# Tuning a minibinder against a bacterial polyketide cyclase

The target is a bacterial polyketide cyclase.

Target sequence: MKSYEVHRHIEAEPAVVWAALTDSDRLIAADTGIQRIDGRMELGDTFTLWSEAVPGRGFKTRVTLREAPLRMVWEGGLPAGLFRGVRSFTLTPSAGGTDFVMREEFTGPMLALIWRNMPDLQPHFDTFAEGLGRTTEATR

Starting minibinder sequence: RRRYTPEEEREFALDLLEEFGNDLPDPGDPDFDPERFERAVERFERRYERGLDVPVGEILRRAAERVA

Every complex described here is a computed model, and every binding outcome is a prediction drawn from those models rather than a measurement.

## Variant 1: D15Y, G21H and P27F

With D15Y, G21H and P27F, predicted affinity is far lower than for the starting binder. Originally, Asp15 in the binder's first helix forms a salt bridge with target Arg57, Gly21 grazes target Lys60, Gly77 and Leu78, and loop residue Pro27 rests against target Pro79.

The variant cannot be placed reliably on the target, so its contacts are unknown. Lost charge pairing and crowding by the larger rings are both plausible causes. The starting sequence remains the working design, the best so far and the basis for the next comparison.

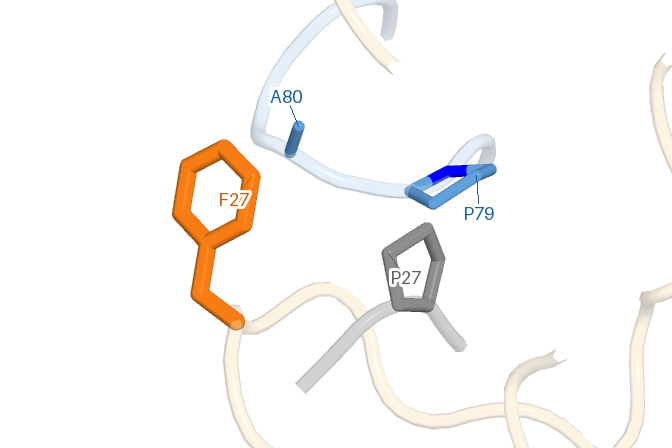
P27F near target Pro79 and Ala80, with the variant laid onto the earlier pose, the old side chain in gray, the new one in orange and target residues in blue. The close-ups each come from a single predicted structure, whose polar contacts are dashed; the discussion ignores those that don't recur across predictions.

## Variant 2: E11Y, F12Y and D26L

E11Y, F12Y and D26L probably reduce predicted binding, and they are not kept. Binder Glu11 gives up its salt bridge to target Arg57 for a tyrosine that only brushes it. Binder Phe12 lies against target Leu113, whereas Tyr12 finds no steady partner. In the binder's loop, Leu26 still meets target Pro79, but Pro27 no longer does. The losses in the first helix may outweigh some added packing between binder Glu18 and target Arg57.

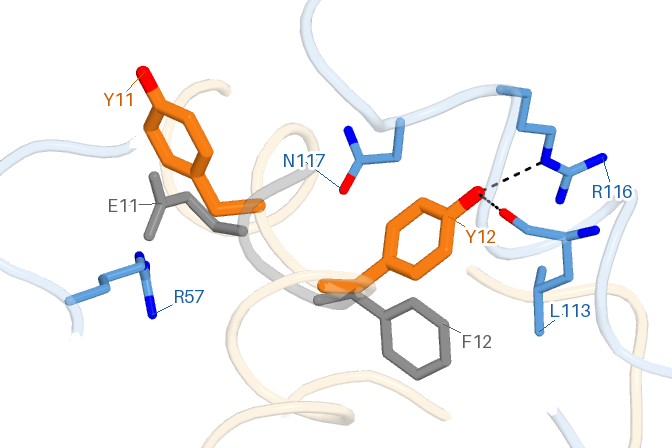
E11Y and F12Y with target Arg57, Leu113, Arg116 and Asn117.

## Variant 3: Y48W

Y48W is predicted to be beneficial and enters the working design. The position lies in the binder's second helix, and neither tyrosine nor tryptophan makes steady contact with the target in these models. The gain belongs to this mutation alone, but the contacts do not explain it.

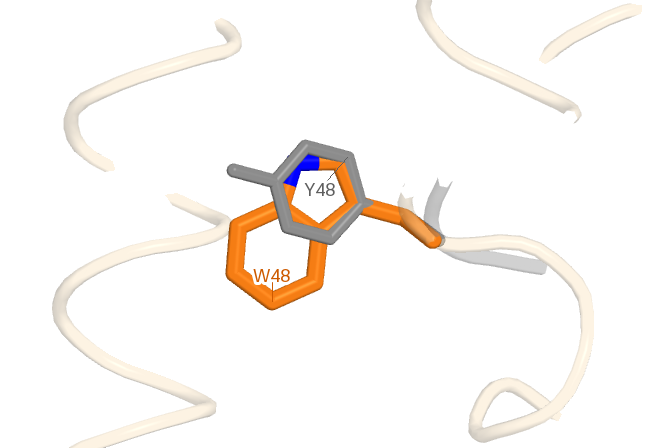
Y48W, with no target residue near enough to be drawn.

## Variant 4: D26E

D26E lowers predicted affinity, so the working design keeps Asp26. In the binder's loop, the aspartate only skims target Pro79, while the longer glutamate settles against it. Elsewhere, binder Arg10 and Leu14 lose contact with target Met118, and binder Ala13 with target Ile114. Closer contact at the loop may come at the expense of the first helix's fit.

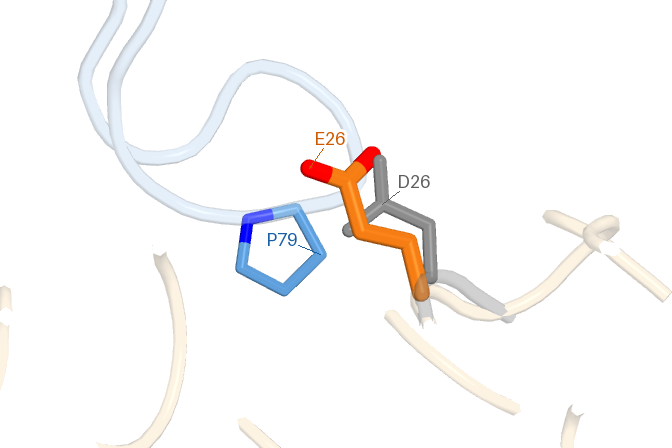
D26E beside target Pro79.

## Variant 5: L17M, E18W and F20S

The variant carrying L17M, E18W and F20S is expected to be a much weaker binder and is set aside. Binder Leu17 sits in a hydrophobic patch formed by target Phe59, Leu78, Phe83 and Ile114, and Met17 keeps all but Leu78. Binder Trp18 spreads over target Val54, Arg57, Gly58 and Phe59, but forfeits Glu18's salt bridge to Arg57. Binder Ser20 loses Phe20's light contact with target Gly77, Leu78 and Pro79. Any of these first-helix changes could be responsible.

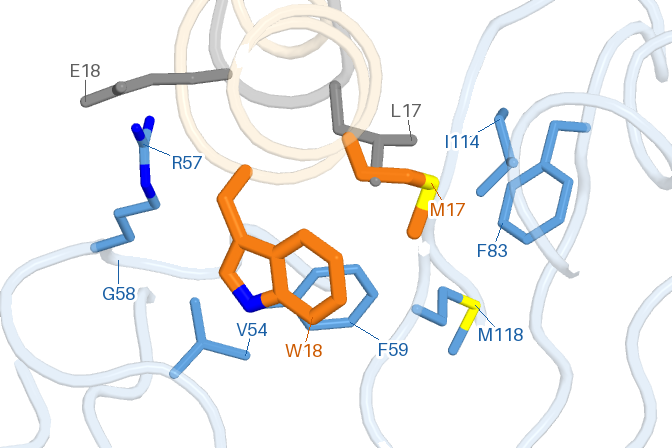
L17M and E18W among target Val54, Arg57, Gly58, Phe59, Phe83, Ile114 and Met118.

## Variant 6: D26E, I59L and V67A

Combining D26E, I59L and V67A improves predicted binding, and all three join Y48W in the working design. In the binder's third helix, Ile59 contacts target Leu82, while the differently branched Leu59 also reaches target Pro109 and Met110. Binder Ala67 gives up Val67's contact with target Ala80, and Glu26 again lies against target Pro79.

Since D26E alone is predicted to be deleterious, the gain presumably depends on one or both of its companions. The wider hydrophobic contact of Leu59 is a plausible source, though no variant isolates it.

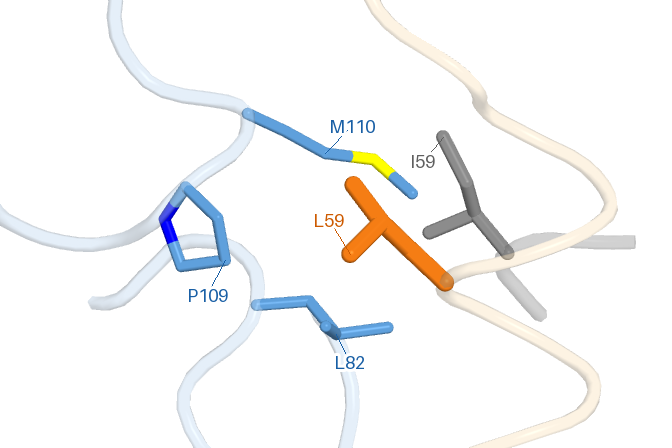
I59L with target Leu82, Pro109 and Met110.

## Variant 7: F20I and L60I

F20I and L60I together are predicted to be strongly deleterious, and neither is retained. Binder Ile20 engages target Leu78 and Pro79 more fully than Phe20 does. In the third helix, however, Ile60 keeps target Leu82 but loses target Met110, and neighboring Leu59 parts from Leu82. Isoleucine branches close to the backbone and suits helices less well than leucine, so either substitution might disturb the binder's own packing.

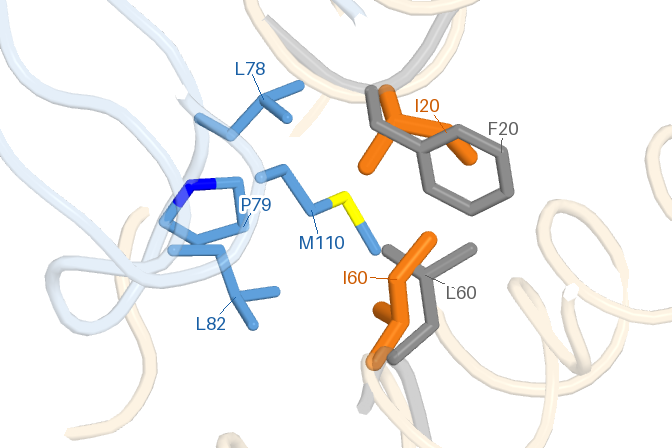
L60I and F20I with target Leu78, Pro79, Leu82 and Met110.

## Variant 8: E11R, L16F and E26S

After E11R, L16F and E26S, predicted affinity is much lower, and the working design stands. There, binder Glu11 pairs with target Arg57, Leu16 contacts target Leu78, and Glu26 meets target Pro79. The variant has no dependable modeled arrangement. An arginine facing Arg57 could repel it, and phenylalanine may be too bulky for the leucine's place, but both explanations are inferences.

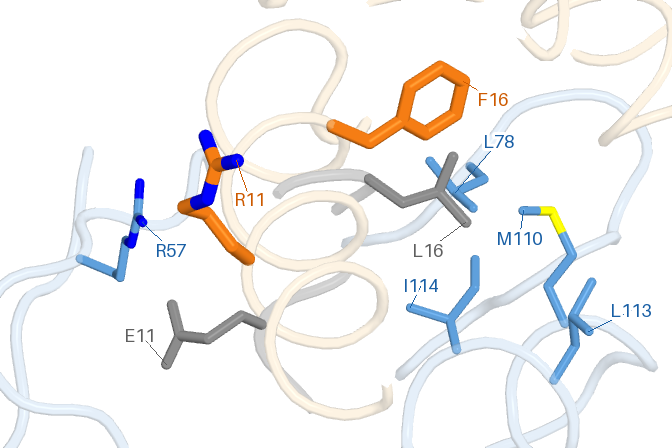
L16F and E11R with target Arg57, Leu78, Met110, Leu113 and Ile114.

## Variant 9: L14I, F20V and V54Y

L14I, F20V and V54Y sharply reduce predicted binding and are dropped. Binder Ile14 preserves the leucine's contacts with target Val54 and Arg57, and Val20 sits more firmly than Phe20 on target Leu78 and Pro79. The binder's own Val54, in a loop, touches target Met110 and Leu113. Tyrosine there adds target Ala112 and a hydrogen bond to the backbone of target Pro109.

Binder Leu59 does lose target Leu82, but the contacts otherwise offer little explanation. A busier interface need not mean higher predicted affinity.

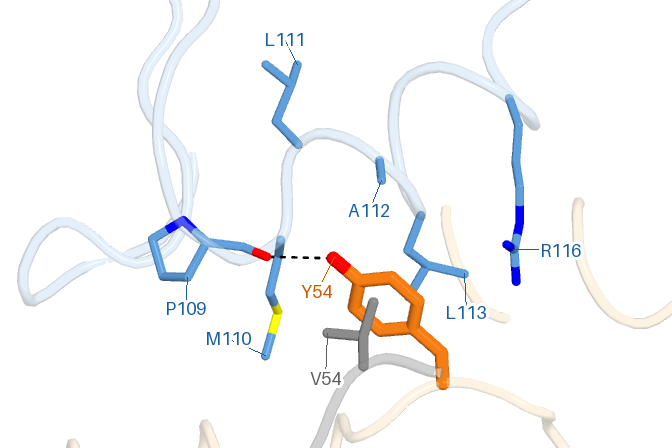
V54Y with target Pro109, Met110, Leu111, Ala112, Leu113 and Arg116.

## Variant 10: Y4M and L52S

With Y4M and L52S, predicted affinity is higher, and both pass into the working design. Both positions lie in binder loops. Neither Tyr4 nor Met4 holds a steady contact with the target, and Ser52 loses Leu52's faint contact with target Leu113. Meanwhile, binder Trp48 now rests against that same leucine. The smaller serine may make room for the tryptophan, although its effect cannot be separated from that of Y4M.

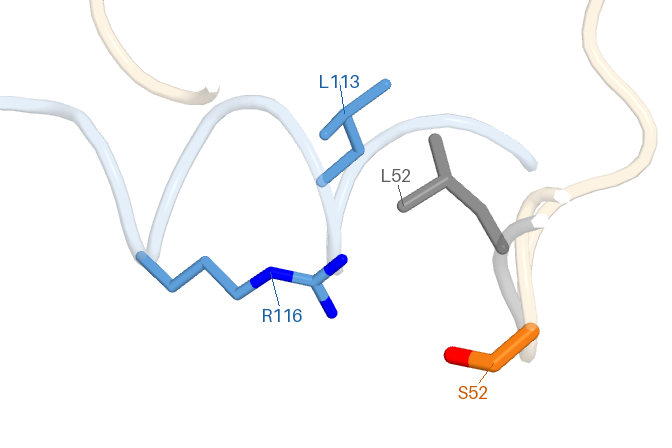
L52S near target Leu113 and Arg116.

## Variant 11: P6L, L14E and E26V

P6L, L14E and E26V are expected to give a far weaker binder and go no further. In the working design, Pro6 grazes target Asn117, Leu14 lies against target Val54 and Arg57, and Glu26 contacts target Pro79. No convincing complex emerges for the variant. Although a glutamate near Arg57 looks attractive, it would put a charge beside the target's nonpolar valine, which may contribute to the loss.

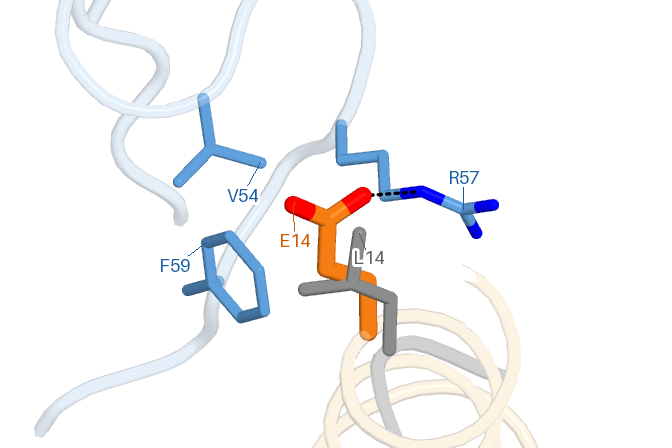
L14E with target Val54, Arg57 and Phe59.

## Variant 12: F37W

F37W leaves predicted binding essentially unchanged and is not adopted. Phe37, in the binder's second helix, has no steady partner on the target, whereas the larger tryptophan reaches target Pro79. At the same time, binder Asn22 loses its packing against target Lys60, and binder Leu60 against target Leu82. The gain and losses may roughly cancel.

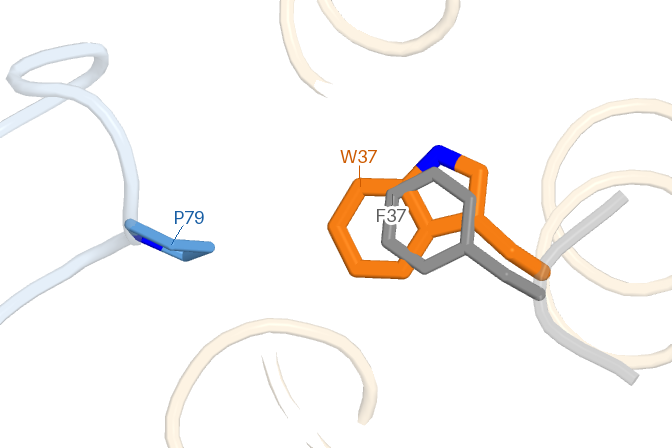
F37W beside target Pro79.

## Variant 13: E9D

E9D is predicted to be highly deleterious, so Glu9 stays. From the binder's first helix, this glutamate forms a salt bridge with target Arg116, hydrogen-bonds to target Asn117 and lies along both Leu113 and Asn117. Aspartate has the same charge but is one methylene shorter, and it manages only a glancing contact with Asn117. Reach therefore appears essential here, and charge alone does not seem to be enough.

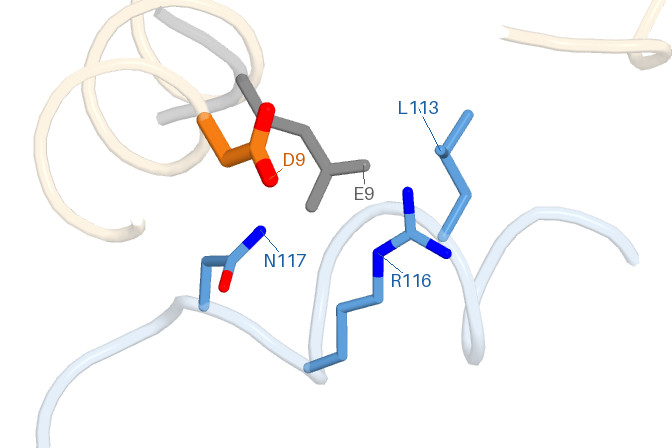
E9D with target Leu113, Arg116 and Asn117.

## Variant 14: L16Y and E26M

Pairing L16Y with E26M makes predicted affinity far lower, leaving the working design as it is. Binder Leu16 and Glu26 contact target Leu78 and Pro79, respectively, but the variant's position is too uncertain to say what replaces those contacts. The result echoes the variant containing L16F and suggests that an aromatic ring fits poorly here, though binder position 26 changes in both cases.

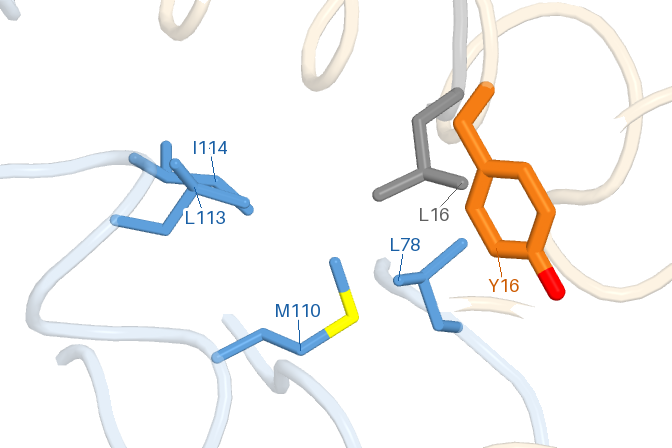
L16Y with target Leu78, Met110, Leu113 and Ile114.

## Variant 15: A13E and V54I

With A13E and V54I, predicted binding is greatly reduced, and the pair is discarded. Binder Ala13 touches target Asn117. Glu13 hydrogen-bonds to it and also presses against target Leu113 and Ile114. However, binder Glu9 loses its packing with Leu113 and Asn117, and binder Arg10 its backbone hydrogen bond to Asn117. In the binder's loop, Ile54 keeps target Leu113 but loses Met110. The new glutamate may displace useful neighbors while bringing charge onto a hydrophobic surface.

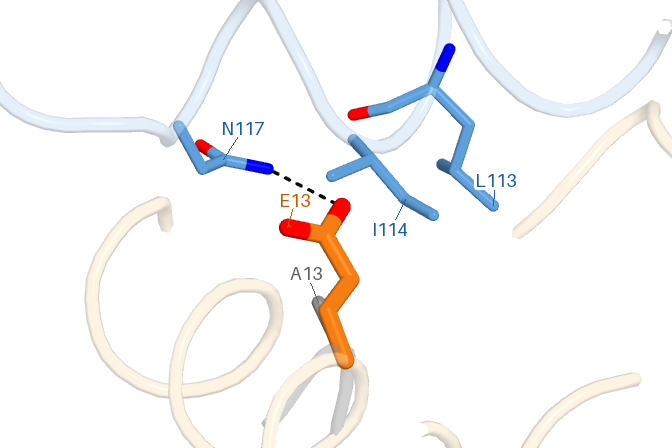
A13E with target Leu113, Ile114 and Asn117.

## Variant 16: L17Y

L17Y alone is expected to make a much weaker binder, and Leu17 is retained. Tyrosine keeps the leucine's contacts with target Phe59, Leu78 and Phe83, but trades target Ile114 for Gly77, to whose backbone it hydrogen-bonds. Along the first helix, binder Leu14 loses target Val54, Asp15 its salt bridge to target Arg57, and Asn22 its packing against target Lys60. The long, polar-tipped side chain probably fits this hydrophobic patch only by shifting the helix.

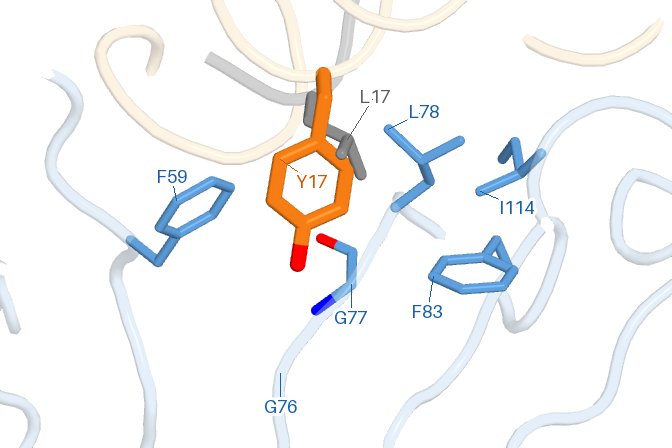
L17Y among target Phe59, Gly76, Gly77, Leu78, Phe83 and Ile114.

## Variant 17: G21L

For G21L, predicted affinity is much lower, so the glycine remains. Binder Gly21 lies just within reach of target Lys60, Gly77 and Leu78, while leucine makes fuller contact with target Phe59, Lys60 and Gly77. In exchange, packing is lost between binder Asn22 and target Lys60, and between binder Glu26 and target Pro79. Having no side chain here may be what lets the surrounding residues approach closely.

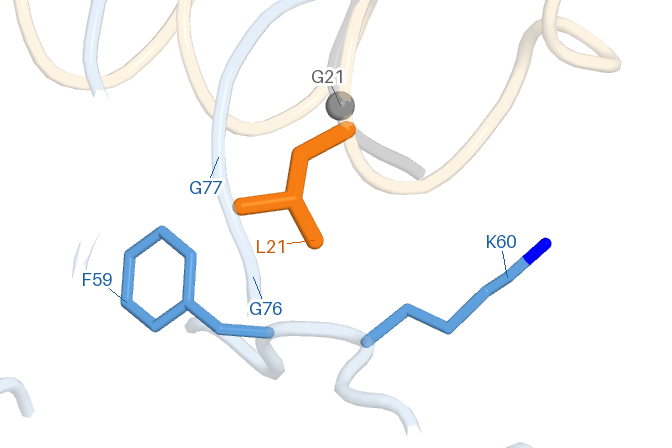
G21L with target Phe59, Lys60, Gly76 and Gly77.

## Variant 18: L16W and P27G

L16W with P27G is predicted to be severely deleterious and is not carried forward. The mutations replace binder Leu16, which meets target Leu78, and binder Pro27, which meets target Pro79. The model yields no trustworthy binding arrangement, as with the other aromatic residues at position 16. Tryptophan may crowd the interface, and exchanging rigid proline for flexible glycine may also loosen the loop.

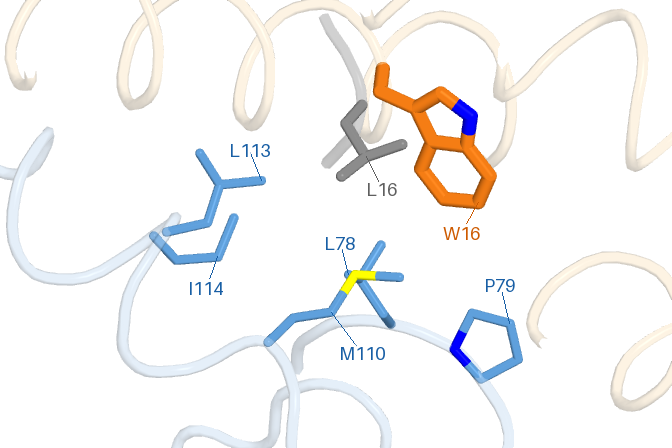
L16W, with the variant laid onto the earlier pose, near target Leu78, Pro79, Met110, Leu113 and Ile114.

## The final design

The best design overall is variant 10, which carries Y4M, D26E, Y48W, L52S, I59L and V67A. Its predicted affinity is far higher than that of the starting binder, and its interface is modeled with confidence.

Final sequence: RRRMTPEEEREFALDLLEEFGNDLPEPGDPDFDPERFERAVERFERRWERGSDVPVGELLRRAAERAA

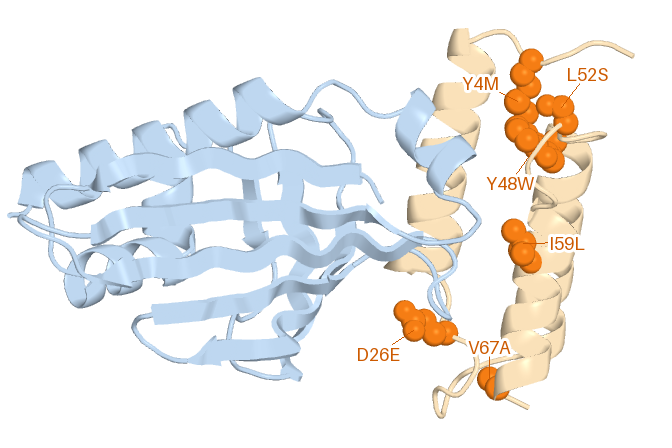
The whole final complex, with the target in pale blue, the binder in pale orange and side chains that differ from the start as orange spheres.

## What this target wants from a binder

The predictions favor keeping the first helix, which carries much of the interface, as it starts. Single mutations give the clearest evidence. Binder position 9 prefers a glutamate long enough to reach target Arg116 and Asn117. Position 17 prefers leucine to tyrosine against target Phe59, Leu78, Phe83 and Ile114, and position 21 prefers glycine to a bulky leucine.

Around these, the favored models place acidic binder residues 11, 15 and 18 beside target Arg57, and binder Asn22 hydrogen-bonds to the backbone of target Gly58 and Lys60. The binder's Phe12, Ala13, Leu14 and Leu16 supply a nonpolar face, while its Glu26 and Pro27 cover target Pro79.

The predicted gains come from mutations outside the first helix. The favored design has Trp48 against target Leu113, a small serine at binder position 52, and leucines at 59 and 60 against target Leu82 and Met110. Of the mutations involved, only Y48W is shown to be predicted beneficial on its own.

The predictions disfavor aromatic residues at binder position 16, negative charge at 13 or 14, replacing Phe20, enlarging binder Val54 and giving up salt bridges to target Arg57, although all of this evidence comes from combined mutations. More broadly, they warn against larger side chains that gain contacts of their own while dislodging those of their neighbors.